Mutations in a minibinder designed against a bacterial acyltransferase

Target acyltransferase sequence: MFLVPPPLRHGRGLVYITNHVIARILFSRIRLWWYRRVMRFEIGQHSSILTDFKVAQMSNLTIGDHTVINNSCRFDNRFPIRLGNNVSITYGAMILTKGHDMDSPDFRTQGAPVTVDDYAWICANAIILPGVSIGKGTVVLTGSVVTRDVPPFHVVGGNPAVFVRERSRDLQYSLHFDPWVPFFG

Starting binder sequence: DEEGMDELMVKILDVVQNAKTEEEVRERFEELREFAKEKGIDPPEARELLDKFKEFTIRQVKERQQ

Modelled complex:
Amino acid sequence: MFLVPPPLRHGRGLVYITNHVIARILFSRIRLWWYRRVMRFEIGQHSSILTDFKVAQMSNLTIGDHTVINNSCRFDNRFPIRLGNNVSITYGAMILTKGHDMDSPDFRTQGAPVTVDDYAWICANAIILPGVSIGKGTVVLTGSVVTRDVPPFHVVGGNPAVFVRERSRDLQYSLHFDPWVPFFG
Amino acid sequence: DEEGMDELMVKILDVVQNAKTEEEVRERFEELREFAKEKGIDPPEARELLDKFKEFTIRQVKERQQ
């Protein structure tokens, strides 16, 4: 077990280093090592997290096999975020798990986990709000804001995101990041 | 190897947390460069890791001194 020195063990310093140092390291093997060993994220085989990824805390992130988180994504993982297998999170997407109650006289915080099931495709700059479940094979179109659960194999878009069409259920691909430059993959 | 990377990172974080001057930071990171060689850590990966943490640590020390 990797032992973090006592003052950093409480996490805020490690999150700062993660978001400001590790995220900018170009060698993906180093980033994944840090995410797995230091931040204690559960990351499956053949999965990739590209540069400029930002998080809110240690732990509370599980991703399956063959899942790709593209550049500049931001996950507020103060509540659990779980991604399945063959999930594609495209550049600039955000997953939020915490916010404030608009009607609270004392600005009370509230939160809930987010799940993204196998083969889901979260397109560029989409935003997933707290407590949302994204069903298997679902596509969330570019720039959409998802405010409620999405059934499997739906395509949704807009702000708030609404149903657009069904997606083909014949999904047999296996995702991987295959860079033509060694330190992007 | 994984054990060597673990040991290197513990030492890096110790410098980040405890070094008080830019001169100390530079000196400690040169020692870490030699340590990484002794542990067989891939030289380009070690260089990037150490350089990024050194740059970060120097900024942190300077900000504390204003």

All structures and effects on binding described here came from computational prediction, and none was measured in a laboratory.

In round 1, the binder mutation F53N was predicted to diminish binding sharply. F53, in helix 3, had rested against target residues I17, V21 and I22, whereas the variant could not be placed on the target with confidence. A small polar amide probably could not replace an aromatic ring on this hydrophobic patch. The starting design remained the reference, the best design so far and the basis for further mutation.

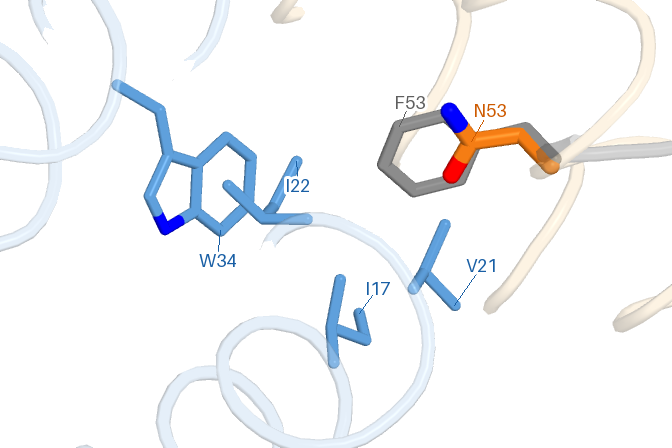
F53N overlaid on the earlier pose near target I17, V21 and I22, with the old side chain gray, the new one orange and target residues blue. Each close-up shows one of several predicted models, with close polar atoms joined by dashes; the text follows the consensus of the predictions, so the two can differ.

Round 2 combined E48K with F53L, and computed binding went far down. Binder E48, also in helix 3, had lain against target I25, L26 and F27 and hydrogen-bonded to the backbone of the latter two. No reliable binding mode emerged, so the pair was dropped. Either the charge reversal or the loss of the ring at 53 could have been responsible.

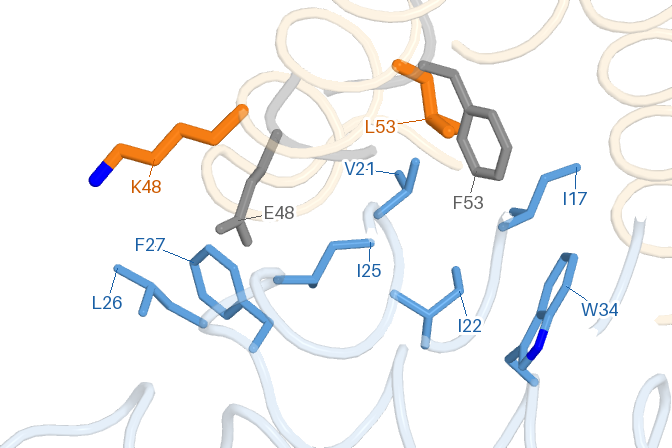
E48K and F53L overlaid on the earlier pose, with target I17, V21, I22 and I25 to F27.

M9R and E48V, in round 3, were computed to be highly unfavorable and were discarded. Binder M9, in helix 1, had nestled against target F2, W33 and W34. Arginine would bring a charge into that aromatic cluster, and valine at 48 has no side-chain group for hydrogen bonding. The variant's placement was too uncertain to check either explanation.

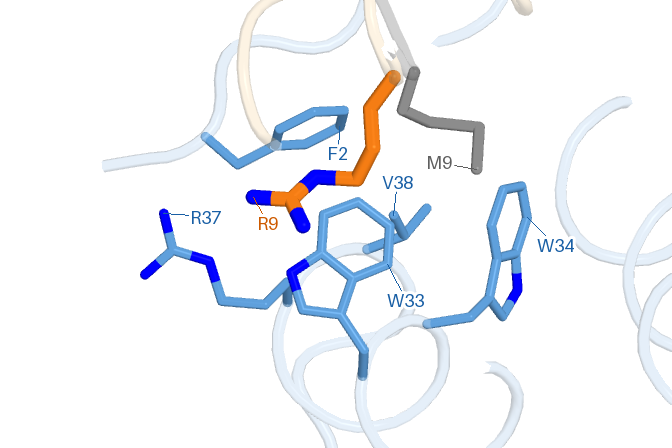
M9R overlaid on the earlier pose, with target F2, W33, W34 and R37.

The round 4 variant, E2H with V16A, was inferior by the score and was set aside. Binder E2 had formed a salt bridge with target R37, while histidine only grazed W33 and R37. Position 16 made no lasting contact in either form. Elsewhere, binder D6 gained contact with target W33, and binder Q17 lost its hydrogen bond to the target L8 backbone. The missing salt bridge was a plausible cause, though V16A may have contributed.

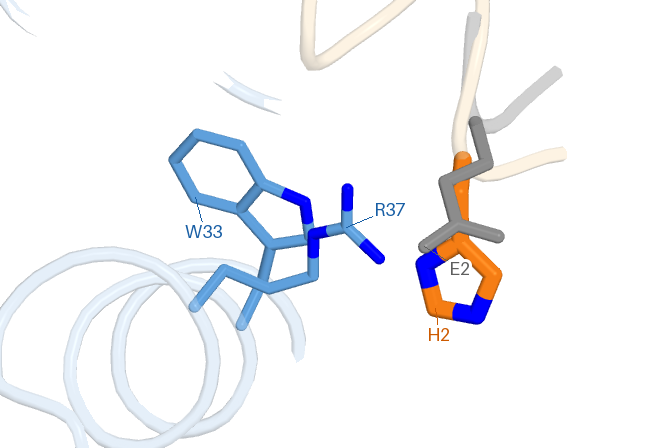
E2H beside target W33 and R37.

In round 5, P44A was predicted to boost binding and became the reference. Both proline and alanine at this helix 3 position only brushed target F27, and binder E48 actually lost its hydrogen bond to the F27 backbone. The contacts did not explain the gain, although alanine may have suited the local helix better.

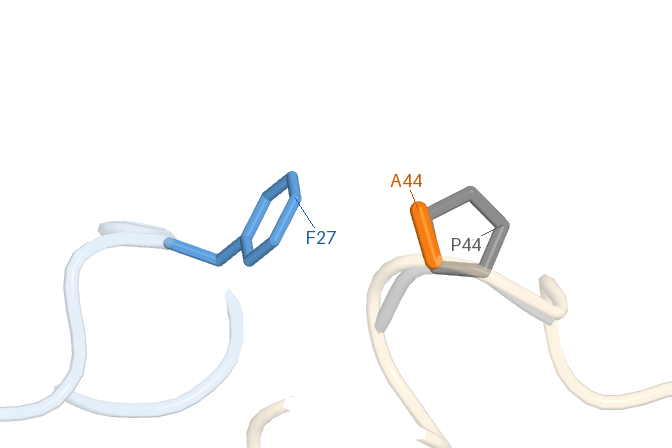
P44A beside target F27.

Round 6 tested E48N alone, and computed binding was essentially unchanged. Asparagine gave up glutamate's contact with target I25 but still touched L26 and F27 and kept the hydrogen bond to the L26 backbone. A neutral polar group therefore appeared sufficient here. The reference retained E48.

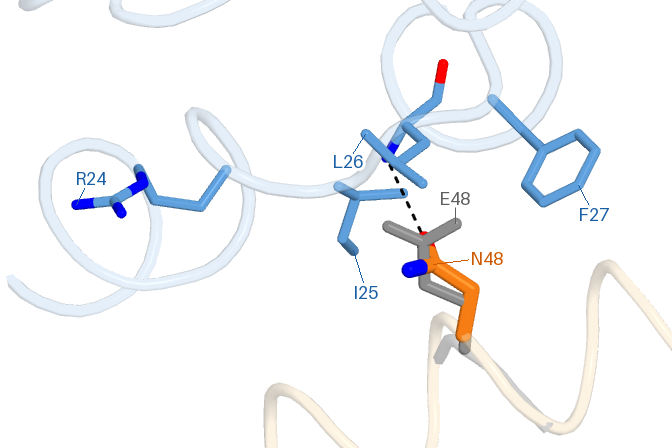
E48N beside the target stretch from R24 to F27.

With D14W and E45I in round 7, computed binding went down, and neither was kept. Tryptophan at binder position 14 skimmed target P5, just as aspartate had. Binder E45, in helix 3, had contacted target F27 and I30 and formed a salt bridge with R29, but isoleucine retained only I30. This pointed to position 45, without isolating it.

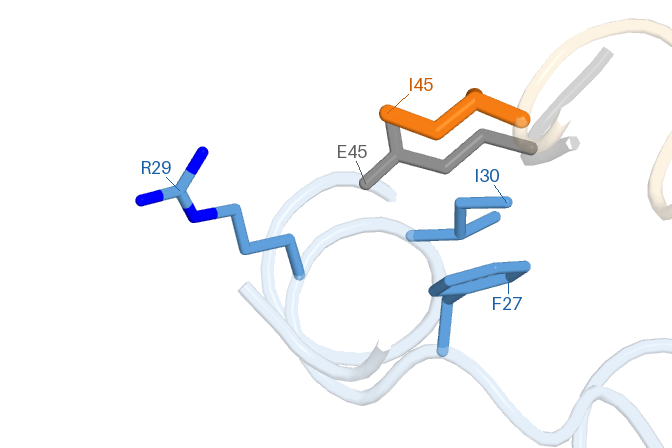
E45I with target F27, R29 and I30.

Round 8 introduced F53M and F56M, which were computed to be unfavorable and were not adopted. Binder M56 kept the phenylalanine's contacts with target Y16, I17 and V21, but M53 no longer reached target I22. Binder L49 also shifted from target I30 to I25, and binder A44 settled against target F27. Flexible methionines may have covered this hydrophobic surface less well than rigid rings.

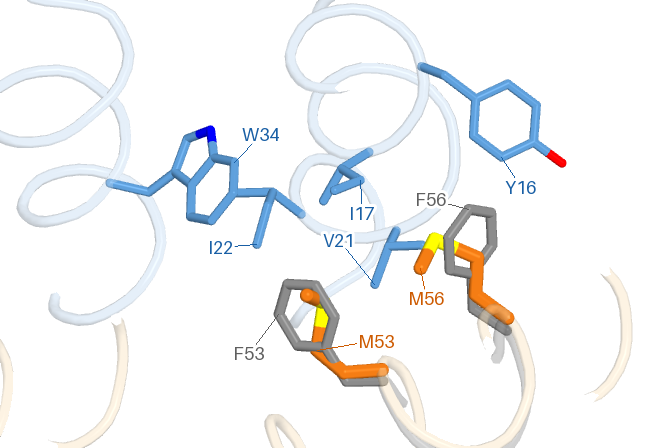
F53M and F56M against target Y16, I17, V21 and I22.

In round 9, D14A with K52G was predicted to diminish binding greatly, leaving the reference as it was. Position 14 lost only its marginal contact with target P5. Binder K52 had lain along target R24, whereas glycine merely grazed V21. New contacts of binder A44 with target F27 and binder F53 with target W34 did not compensate. Glycine may have both removed useful packing and loosened helix 3.

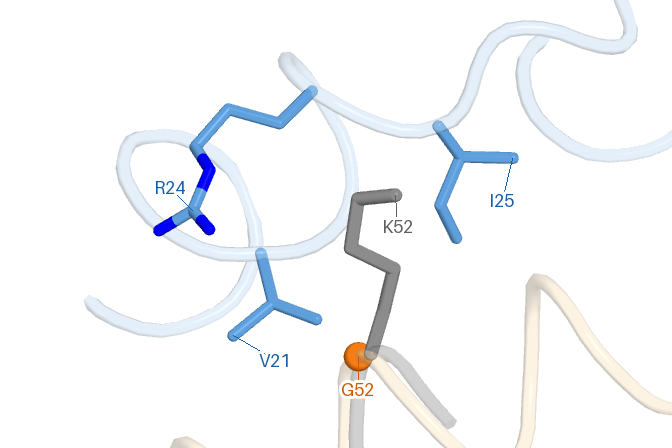
K52G near target V21, R24 and I25.

D6E and M9Q followed in round 10 and were far inferior by the score, so both were rejected. Binder E6 preserved the salt bridge to target R37 and the packing with W33, but lost aspartate's contact with F2 and its hydrogen bond to W33. Binder Q9 touched only target W33, giving up F2 and W34. The polar amide probably suited the aromatic cluster poorly, even though binder E2 gained a hydrogen bond to target W33 and binder F53 reached target W34.

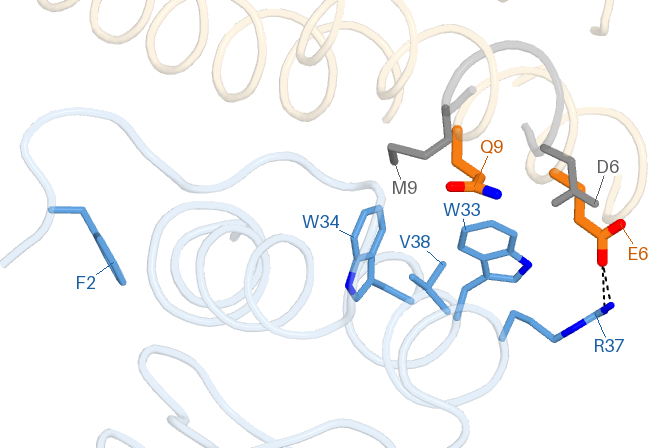
D6E and M9Q with target F2, W33, W34 and R37.

Computed binding went up in round 11 with D6G and Q17V, and this variant became the reference. Glycine at binder position 6 gave up the hydrogen bond to target W33 and the salt bridge to R37, remaining only lightly in touch with F2 and W33. Binder Q17 had contacted target P7 and hydrogen-bonded to the L8 backbone, whereas valine sat against P5, P7 and L8. A compact nonpolar side chain plausibly matched this proline-rich patch, but the two mutations were not tested separately.

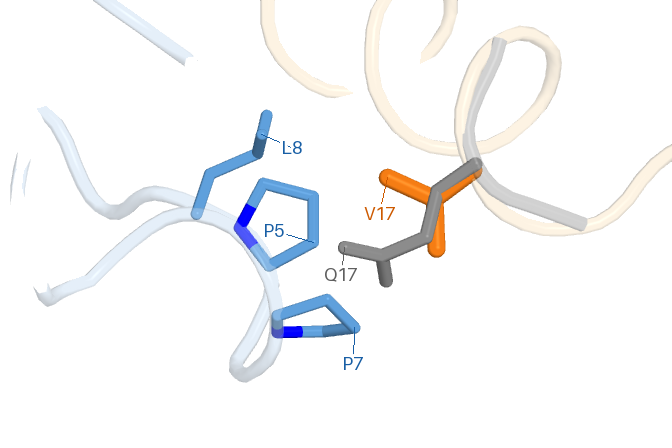
Q17V against target P5, P7 and L8.

In round 12, E45W was computed to be unfavorable and was not retained. Tryptophan lay against target F27, R29 and I30 but could not form the salt bridge with R29. Binder V17 also lost target P5, and binder L49 lost target I30. Together with round 7, this suggested that hydrophobic bulk was a poor substitute for the charge pair.

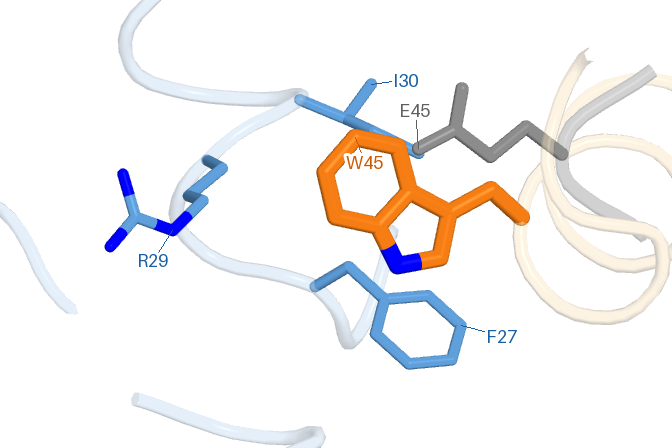
E45W with target F27, R29 and I30.

Round 13 paired V10R with E48N, was superior by the score and supplied the new reference. Binder R10 contacted target F2, as valine had. N48 again kept the hydrogen bond to the target L26 backbone while releasing I25. E48N had been neutral in round 6, which hinted at a role for V10R, but the background had since changed and the contacts offered no clear explanation.

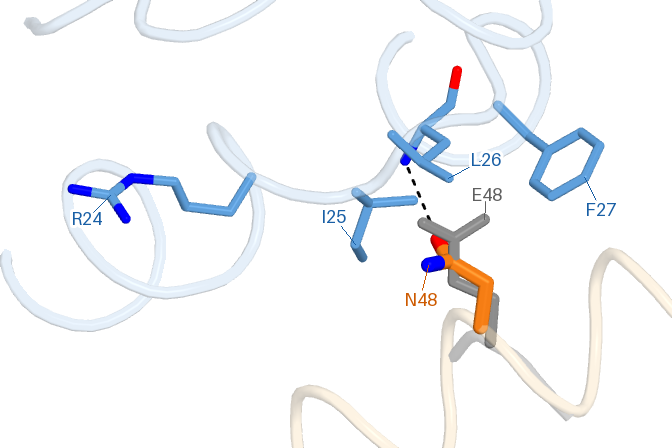
E48N with target R24, I25, L26 and F27.

N48L and L49W, in round 14, sent computed binding steeply down and were discarded. Binder L48 lost the backbone hydrogen bond and touched only target F27. Binder W49 added target I25 and F27 to leucine's contact with I30, yet binder K52 lost target R24 and binder F53 lost target I17. The larger ring may have displaced helix 3, compounding the loss at 48.

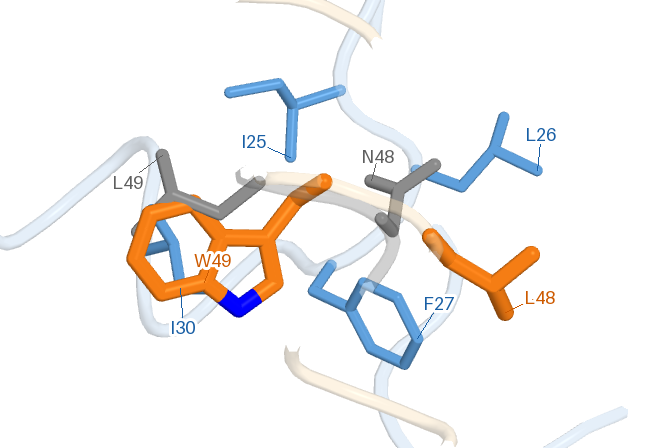
N48L and L49W with target I25, L26, F27 and I30.

In round 15, M5T with N48I was predicted to diminish binding severely, and the reference stood. Binder T5 stayed against target W33 and added a hydrogen bond to R29. Isoleucine at 48, like leucine, kept only target F27. The repeated loss of the L26 hydrogen bond suggested that it mattered, although a second mutation accompanied it each time.

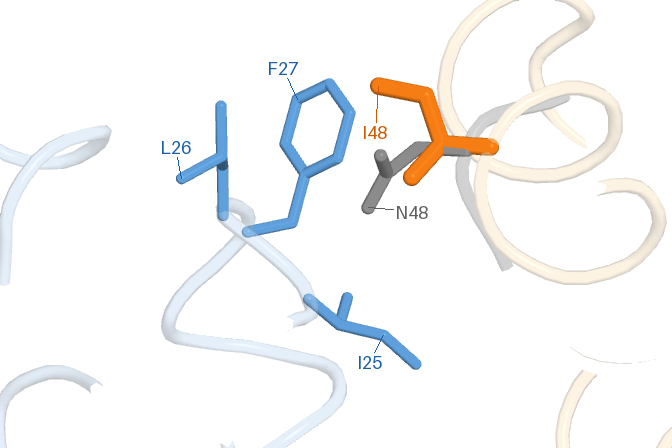
N48I beside target I25, L26 and F27.

Round 16 tested N18Y, which left computed binding about level and was not carried forward. Tyrosine reached target P7 from a helix 1 position that had made no lasting contact. Binder R10 gained target L3, V4 and a hydrogen bond to the F2 backbone, but binder M9, R10 and L13 all stopped packing against F2. These gains and losses may have canceled out.

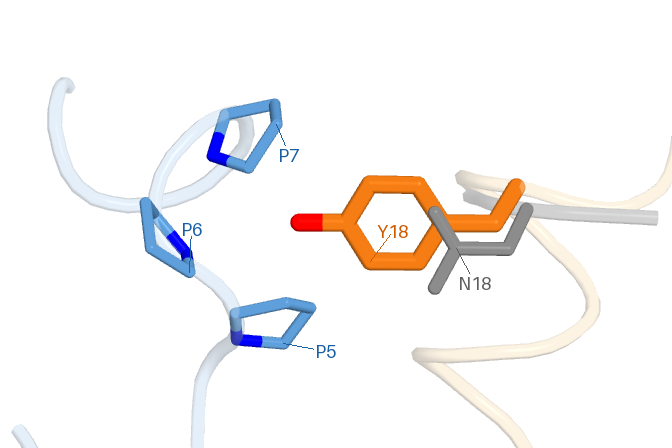
N18Y beside target P5, P6 and P7.

The best design overall came from round 13 and carried D6G, V10R, Q17V, P44A and E48N. It was far superior to the starting binder by the score, and its interface was predicted with confidence.

Final binder sequence: DEEGMGELMRKILDVVVNAKTEEEVRERFEELREFAKEKGIDPAEARNLLDKFKEFTIRQVKERQQ

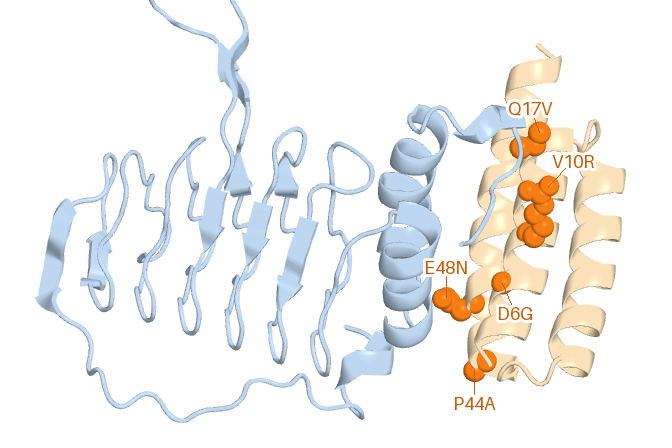
The final complex, with the target pale blue, the binder pale orange and the side chains that differ from the start as orange spheres.

For this target, the predictions favored two largely hydrophobic binder helices with a few well-placed polar groups. On helix 1, M5 covered target W33, M9 and L13 met the aromatic cluster around target F2 and W34, and V17 fitted target P5, P7 and L8. R10 also contacted target F2. On helix 3, the rings of F53 and F56 covered target Y16, I17, V21 and I22, L49 met target I30, and the long side chain of K52 lay along target R24 and I25. Alanine was preferred to proline at 44.

The favored polar groups were glutamates at binder positions 2 and 45, paired with target R37 and R29, and asparagine or glutamate at 48, bonded to the target L26 backbone. The salt bridge from position 6 was dispensable, at least alongside Q17V. The predictions argued most directly against asparagine at 53 and tryptophan at 45. On the weaker evidence of paired mutations, they also disfavored polar or charged residues at 9, methionines in place of the two rings, aliphatic residues or lysine at 48, tryptophan at 49 and glycine at 52.